# Tuning a minibinder against acyl-CoA thioesterase

The target is an acyl-CoA thioesterase, or possibly one domain of it: MSAYETEIQVRFGHVDPAGIVYFPRIYDYIHDVFEQVWEEHVGERYYDLLLEQKIAFPLVKADVDFRSPLRFGEVPSVLVTAFHLGRSSLGLRYVFKIGERVCVDARMTTVCVEADGMKSQEMPDAFRRRFEEILEPEETA

The starting design is a 93-residue minibinder: GFRQEWHMRLGPEISIVLVLDLDDDGNITVIVDIRDGDRREVLRQVIEPDQTPDSFIVELRAALEDFGLLENPDFMARLIRMMNDLRIRLANN

Backbone model:
């Protein structure tokens, strides 16, 4: 199974007085990685999808499990896989790790829409093929 | 309309579910469901396009304080931004 991998640096301005990342800041990190996946893995800057192709992937559901705190000075790795790839829906899973310690396990479901009317549409094959490369395997019996 | 759901687990016993549901008239239904073990509080309000969410924010702050979650001062600011962003995105479409 392939996964997209990157790193996020925890900055001093993102932590509470105990040095622990404020949990709403994790959504900012996830969004940054989402844009990186588009640009680096799919080959399209996300903003160009919206402006030039009139295609967007708005978020419809987020399931986030904060399992261990992230602290200032840590550099978590973030592994991104697709946990769901439907006709118009795209589920991406973001796992933030420090070594073997899972800090955040987030499942973000977006839907491919035509941007002007926000009507769902089938995901273009070019994008589908790239997300298939990081699709999680189904369990076998 | 347009709907977003945010399901957050902040440890083994604490979870927050946030629902933002924008209808075609620009009304936002906001639901916040907070759980800590057996304790639960659900806040719900419909906020019209010309309304500020001030009364809901007061109730939510009190609820978050009761659950000991106000130690994280960015939560309220983030929620307000999410509601505003939702309105702006759908008003432009």
């Amino acid at each position: 199974m392939s996964a997209y991998e990157t790193e996020i640096q925890v900055r001093f301005g993102h932590v509470d007085p105990a040095g622990i990342v404020y949990f709403p800041r994790i959504y900012d990190y996830i969004h940054d990685v989402f844009e990186q996946v588009w640009e680096e893995h799919v080959g399209e800057r996300y903003y160009d999808l919206l402006l030039e192709q009139k295609i967007a992937f708005p978020l419809v559901k987020a399931d986030v499990d904060f399992r261990s705190p992230l602290r200032f000075g840590e550099v978590p790795s973030v592994l991104v896989t697709a946990f769901h790839l439907g006709r118009s829906s795209l589920g991406l899973r973001y796992v933030f790790k420090i070594g073997e310690r899972v800090c955040v396990d987030a499942r973000m479901t977006t839907v491919c829409v035509e941007a002007d009317g926000m009507k769902s549409q089938e995901m273009p094959d070019a994008f589908r093929r790239r997300f298939e490369e990081i699709l999680e395997p189904e369990e076998t019996a | 309309g347009f709907r977003q759901e945010w399901h957050m687990r902040l440890g083994p016993e604490i979870s927050i579910v946030l629902v933002l549901d924008l209808d075609d008239d620009g009304n936002i239904t906001v639901i916040v469901d907070i759980r800590d073990g057996d304790r639960r509080e659900v806040l719900r309000q419909v906020i019209e396009p010309d309304q500020t969410p001030d009364s809901f924010i007061v109730e939510l702050r009190a609820a978050l304080e009761d659950f000991g979650l106000l130690e994280n001062p960015d939560f309220m600011a983030r929620l307000i931004r999410m509601m505003n962003d939702l309105r702006i995105r759908l008003a432009n479409n």

The site combines an exposed strand edge with an aromatic patch. The binder's first strand pairs with the target's backbone from Val60 to Phe66, laying side chains against Leu59, Ala62 and Phe66. Its second helix covers target Tyr22, Phe23 and Pro24 and forms salt bridges with Arg25 and Asp28. Both ends of the binder chain meet Met118 in a target loop.

All structures here are computed, and the effects on binding are predicted from them, not measured. Each round tries one swap on the running best.

1. W6F, in the binder's first strand, is computed to be favorable. The tryptophan rests against target Tyr27, Leu59, Ala62 and Met108, and phenylalanine keeps all but Met108. Nearby, binder Met8 gains contact with target Phe23. The smaller ring may let the strand settle a little differently in this design while still covering the hydrophobic surface. Phe6 joins the running best.

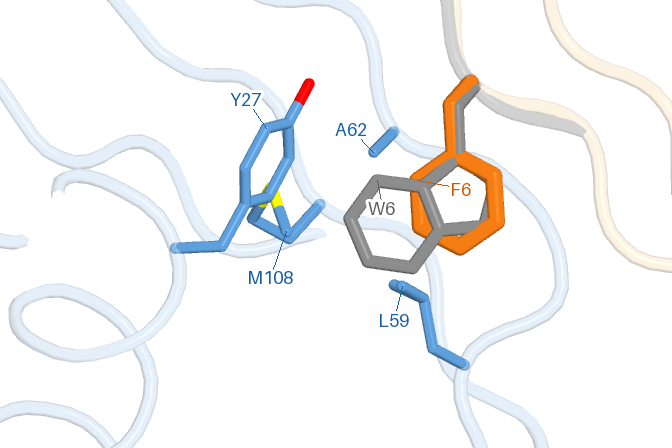
W6F with the old side chain in gray, the new one in orange, and target Tyr27, Leu59, Ala62 and Met108 in blue. In every panel, a dashed line is a polar contact in that particular model; the text follows the consensus of the predictions, so the two can differ.

2. N72A shortens a side chain in the binder's second helix, and the computed effect is neutral. Asparagine touches target Tyr22 and Phe23, whereas alanine makes no lasting contact, and binder Phe2 also loses target Met118. These contacts seem to add little in this setting. The swap is not kept.

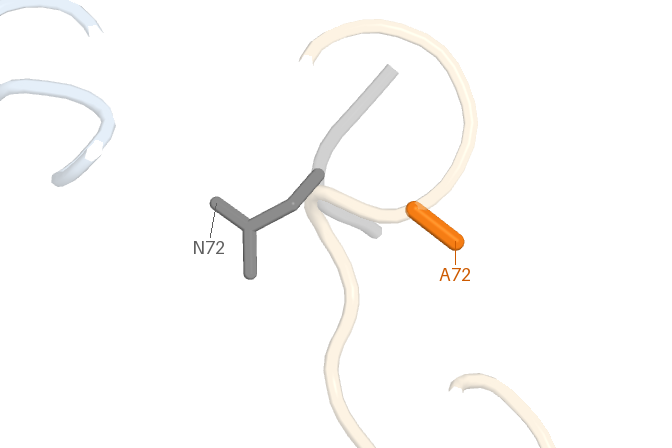
N72A, with the old binder laid onto the new pose and no target residue near enough to draw.

3. R9V, in the first strand, is computed to be strongly unfavorable. Arginine lies against target Asp65 while its backbone hydrogen-bonds to Val64 and Phe66. With valine, the binder cannot be placed reliably, so there are no new contacts to compare. Valine usually suits strands, but a short, branched, nonpolar side chain may be a poor neighbor for this acidic stretch. Arg9 stays.

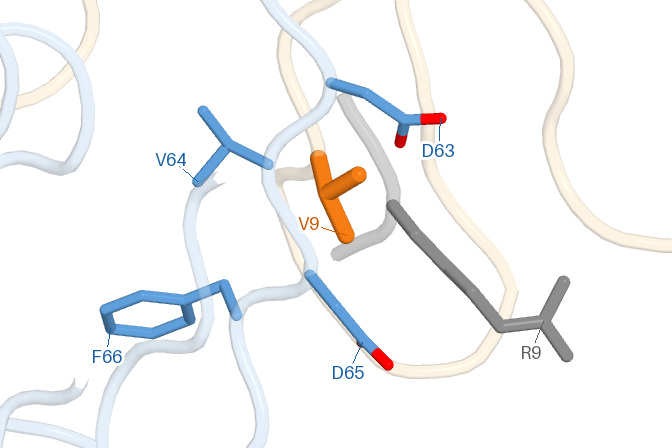
R9V laid onto the earlier design's pose, beside target Asp63, Val64, Asp65 and Phe66.

4. L79Q puts a polar amide in the second helix and is computed to be strongly favorable. Neither side chain touches the target consistently, but the interface shifts elsewhere. Binder Glu71 now lies against target Tyr22 and Phe23 and hydrogen-bonds to the Phe23 backbone. Meanwhile, binder Met8 leaves target Tyr27, binder Asp74 loses its salt bridge to Arg25, and binder Arg89 leaves Met118. The benefit is probably indirect, perhaps a change in how the helix sits. Gln79 is carried forward.

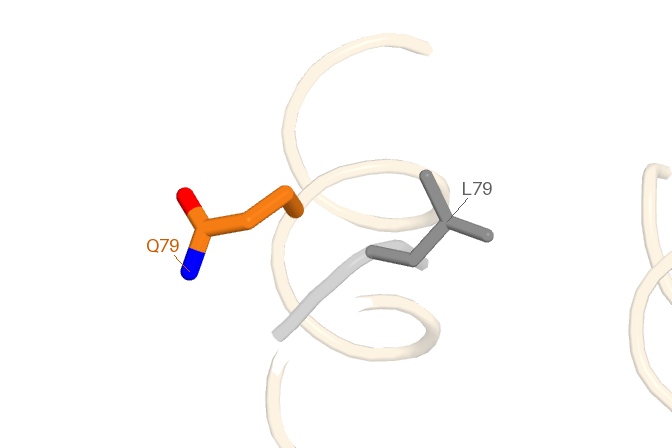
L79Q, with the old binder superimposed on the new pose and no target residue within drawing range.

5. Q45R adds a positive charge to the binder's fourth strand and comes out neutral in the computation. Neither residue has a stable target contact. Elsewhere, binder Arg9 gains a salt bridge with target Asp65, and binder Arg89 loses a hydrogen bond to the Ala115 backbone, changes that may offset each other. The running best keeps Gln45.

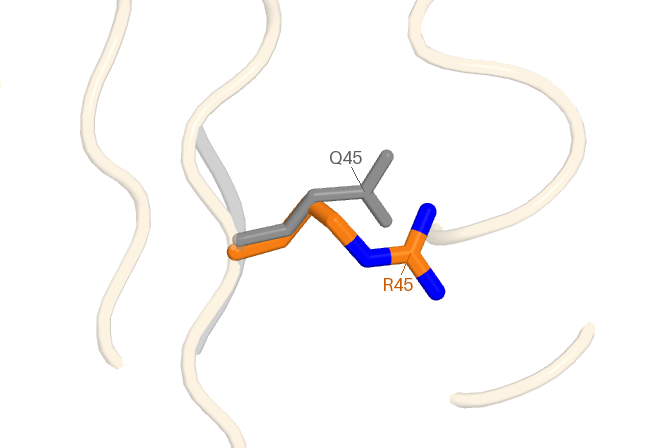
Q45R, with no target residue close enough to show.

6. For R9H, in the first strand, the computed result is essentially no change. Histidine preserves the backbone pairing with target Val64 and Phe66 and the contact with Asp65, and adds a hydrogen bond to Asp63. Unlike valine, it offers these aspartates a polar partner, which may be why it is tolerated. Arg9 remains.

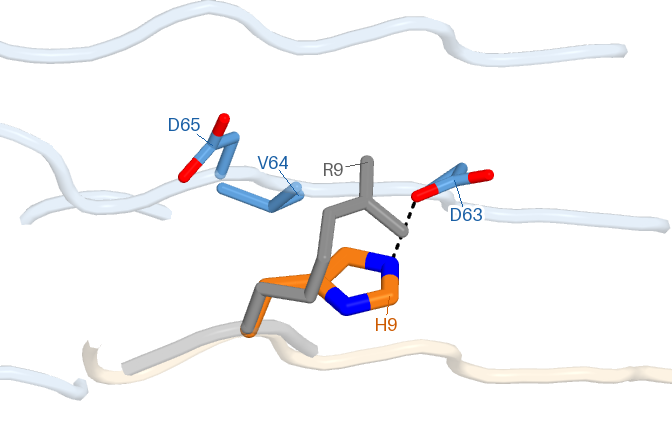
R9H alongside target Asp63, Val64 and Asp65.

7. L20I, in the binder's second strand, is computed to be neutral. Neither leucine nor isoleucine engages the target. The swap moves a branch point while preserving size and hydrophobicity, which the fold apparently accommodates. Leu20 is retained.

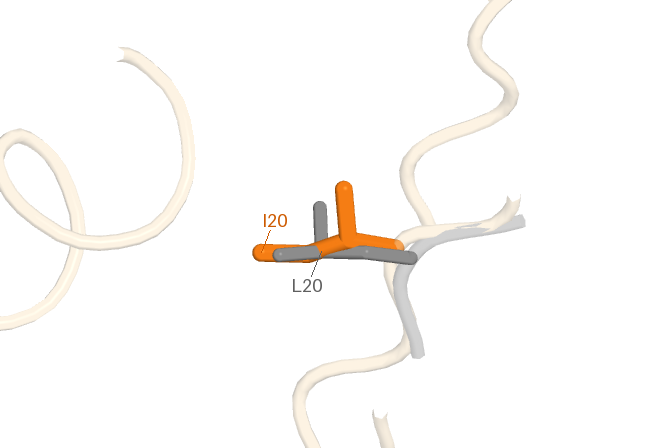
L20I, with no target residue near enough to appear.

8. N72A, now tried on the design carrying Gln79, is computed to be favorable. Both asparagine and alanine touch target Phe23 here, while binder Phe75 loses its contact with that ring, so the contacts alone do not explain the gain. Alanine favors helices, and it now reaches Phe23 as it did not in round 2. The rearrangement that came with L79Q may have made a small side chain useful here. Ala72 enters the running best.

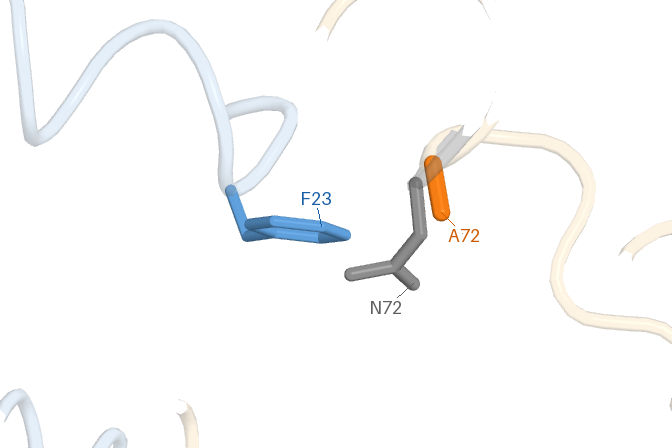
N72A next to target Phe23.

9. R9K exchanges one positive side chain for another in the first strand, with a neutral computed effect. In the running best, Arg9 forms salt bridges with target Asp63 and Asp65. Lysine loses these but still lies against Asp65 and keeps the backbone bonds to Val64 and Phe66. The salt bridges therefore look dispensable. The swap is set aside.

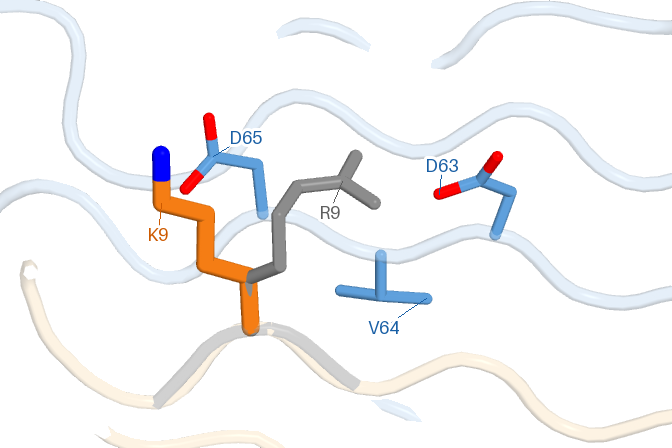
R9K with target Asp63, Val64 and Asp65.

10. R89F, near the end of the second helix, is computed to make no real difference. Arginine hydrogen-bonds to the backbone of target Ala115 and Asp116. Phenylalanine cannot donate those bonds and leans against Asp116 instead, possibly making up for them with surface contact. Arg89 stays.

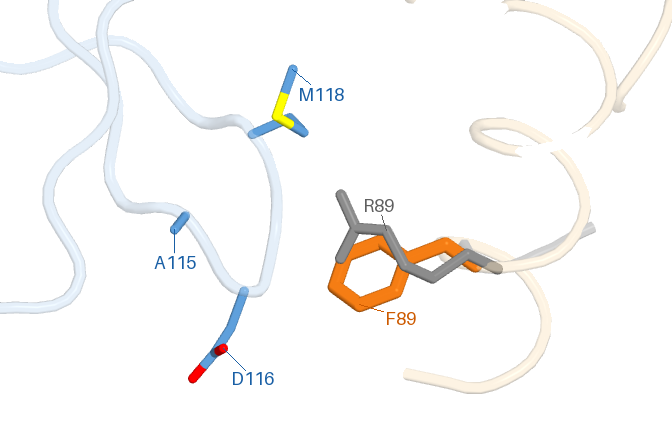
R89F beside target Ala115, Asp116 and Met118.

11. F6W restores the original residue in the first strand and is computed to be neutral. Phenylalanine now touches target Leu59 and Ala62, and tryptophan reaches Tyr27 as well. The advantage of the smaller ring in round 1 seems to depend on the rest of the design, since either aromatic serves once Gln79 and Ala72 are present. The running best keeps Phe6.

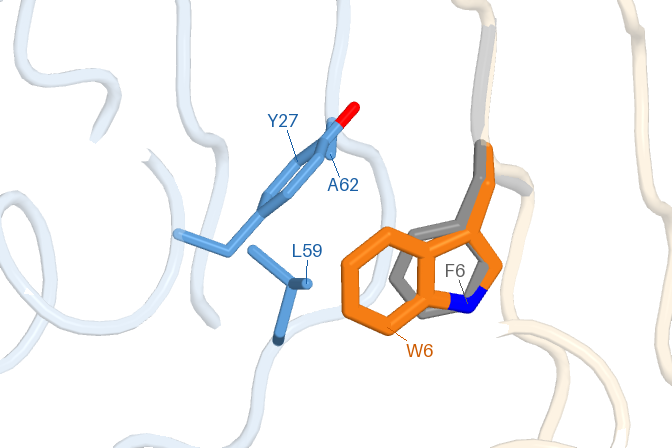
F6W among target Tyr27, Leu59 and Ala62.

12. R9H, this time with Ala72 in place, again has a neutral computed outcome. Histidine trades the salt bridges to target Asp63 and Asp65 for a hydrogen bond to Asp63, keeping the strand pairing and the Asp65 contact. Binder Leu90 also loses touch with target Met118. A full positive charge appears unnecessary at position 9, but the swap brings no gain and is dropped.

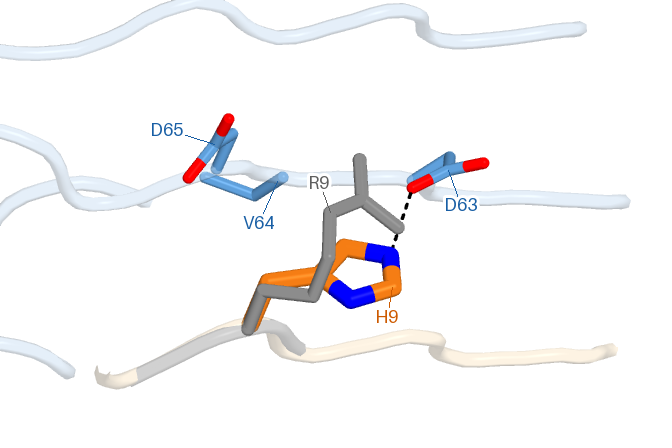
R9H shown against target Asp63, Val64 and Asp65.

13. With L10M, in the first strand, predicted binding is about the same. Methionine sits against target Phe23 and Phe66 just as leucine does. These rings seem to accept either a branched or a flexible hydrophobic side chain of this size. Leu10 remains.

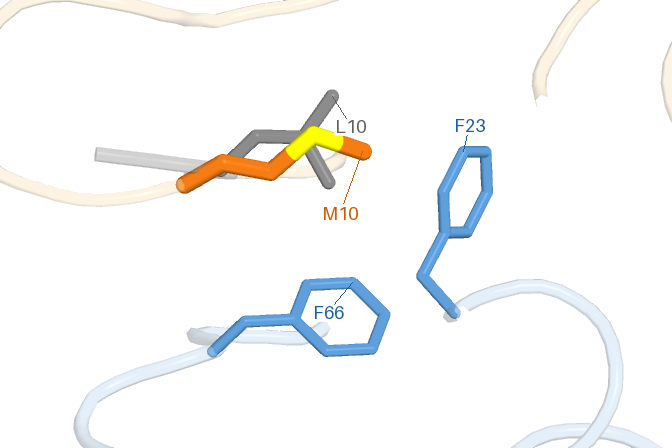
L10M with target Phe23 and Phe66.

14. R78F replaces a charge in the second helix with an aromatic ring and is computed to be neutral. The salt bridge to target Asp28 disappears, phenylalanine finds no steady partner, and binder Leu90 loses target Met118. Exposed salt bridges often contribute little because water competes for both charges, which may be the case here. Arg78 is retained.

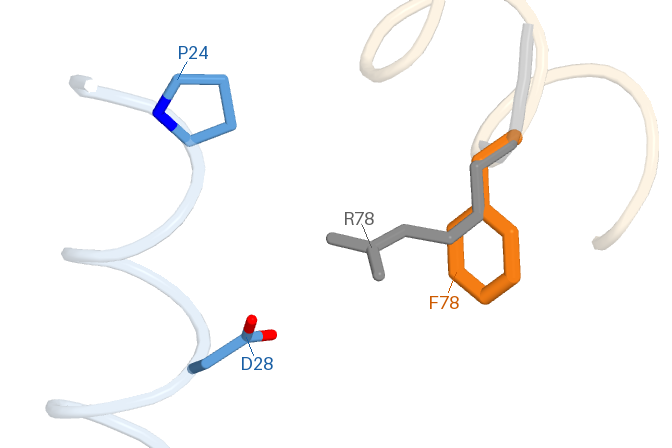
R78F near target Pro24 and Asp28.

15. The computed effect of R89Y, late in the second helix, is neutral. Tyrosine keeps a hydrogen bond to the backbone of target Asp116 but lacks arginine's bond to Ala115, and binder Leu90 slips away from target Gly117. Together with R89F, this suggests that the target loop accepts various large side chains. The running best is unchanged.

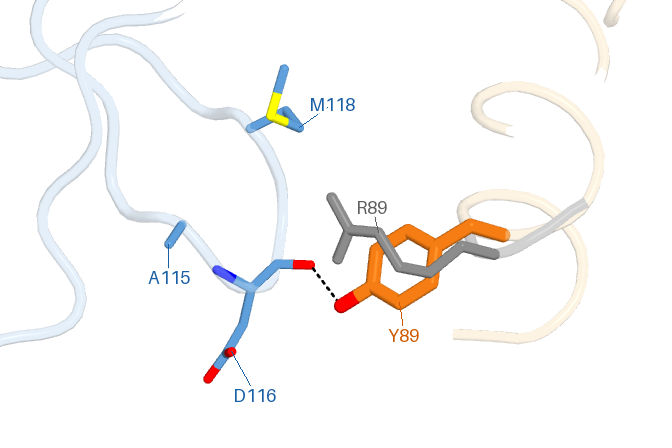
R89Y alongside target Ala115, Asp116 and Met118.

16. L86I, also in the second helix, is computed to be neither favorable nor unfavorable. Leucine reaches target Met118, while isoleucine, which branches closer to the backbone, makes no persistent contact. Losing this contact apparently costs little, perhaps because other binder residues also cover Met118. Leu86 stays.

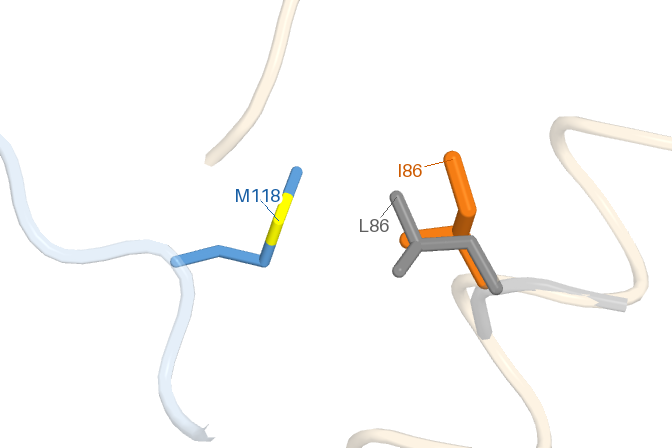
L86I beside target Met118.

17. H7R, in the middle of the first strand, leaves predicted binding about level. Arginine keeps the backbone bonds to target Ala62 and Val64 and the contact with Asp63. It gives up histidine's contact with target Lys61, which binder Glu5 picks up. The backbone pairing probably matters more than the choice between these side chains. His7 is kept.

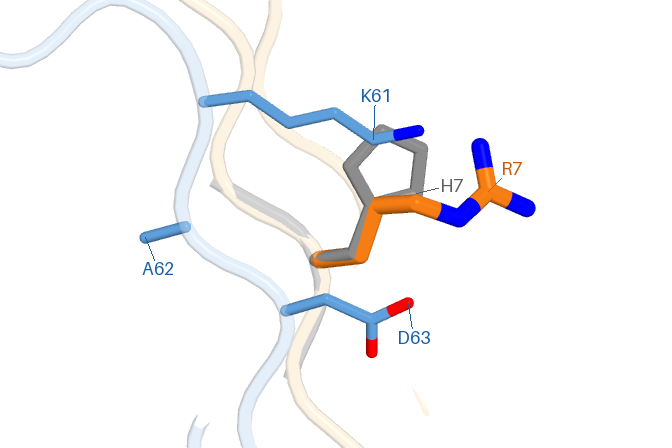
H7R with target Lys61, Ala62 and Asp63.

The overall best design carries W6F, L79Q and N72A, and is computed to be far more favorable than the start: GFRQEFHMRLGPEISIVLVLDLDDDGNITVIVDIRDGDRREVLRQVIEPDQTPDSFIVELRAALEDFGLLEAPDFMARQIRMMNDLRIRLANN

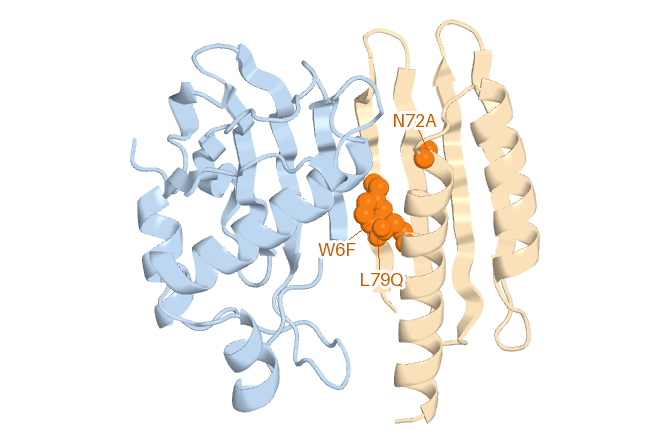
The whole final complex, with the target in pale blue, the binder in pale orange, and side chains that differ from the start as orange spheres.

The predictions favor a binder that pairs with the target's exposed strand. Binder Glu5, His7 and Arg9 make the backbone hydrogen bonds along target Val60, Ala62, Val64 and Phe66, and Gln4 bonds to the Leu59 backbone. Hydrophobic side chains fill in around them: binder Phe2 on target Pro58, Val60 and Met118, Phe6 on Leu59 and Ala62, and Met8 and Leu10 on Phe23 and Phe66. Position 6 suits an aromatic ring, with phenylalanine at least as favorable as tryptophan, and position 10 takes leucine or methionine. At position 9, beside target Asp63 and Asp65, the predictions favor a polar hydrogen-bond donor such as arginine, lysine or histidine. Valine is the residue to avoid there.

In the second helix, the predictions favor glutamine over leucine at position 79 and, with that in place, alanine at 72. In this arrangement binder Glu71, Ala72 and Phe75 cover the target patch formed by Tyr22, Phe23, Pro24 and Tyr27. Positions 78, 86 and 89 tolerate the swaps tried, and adding aromatic bulk at 78 or 89 brings no predicted benefit. The largest predicted gain comes from a residue with no steady target contact, so the positions behind this helix's contact face deserve attention too.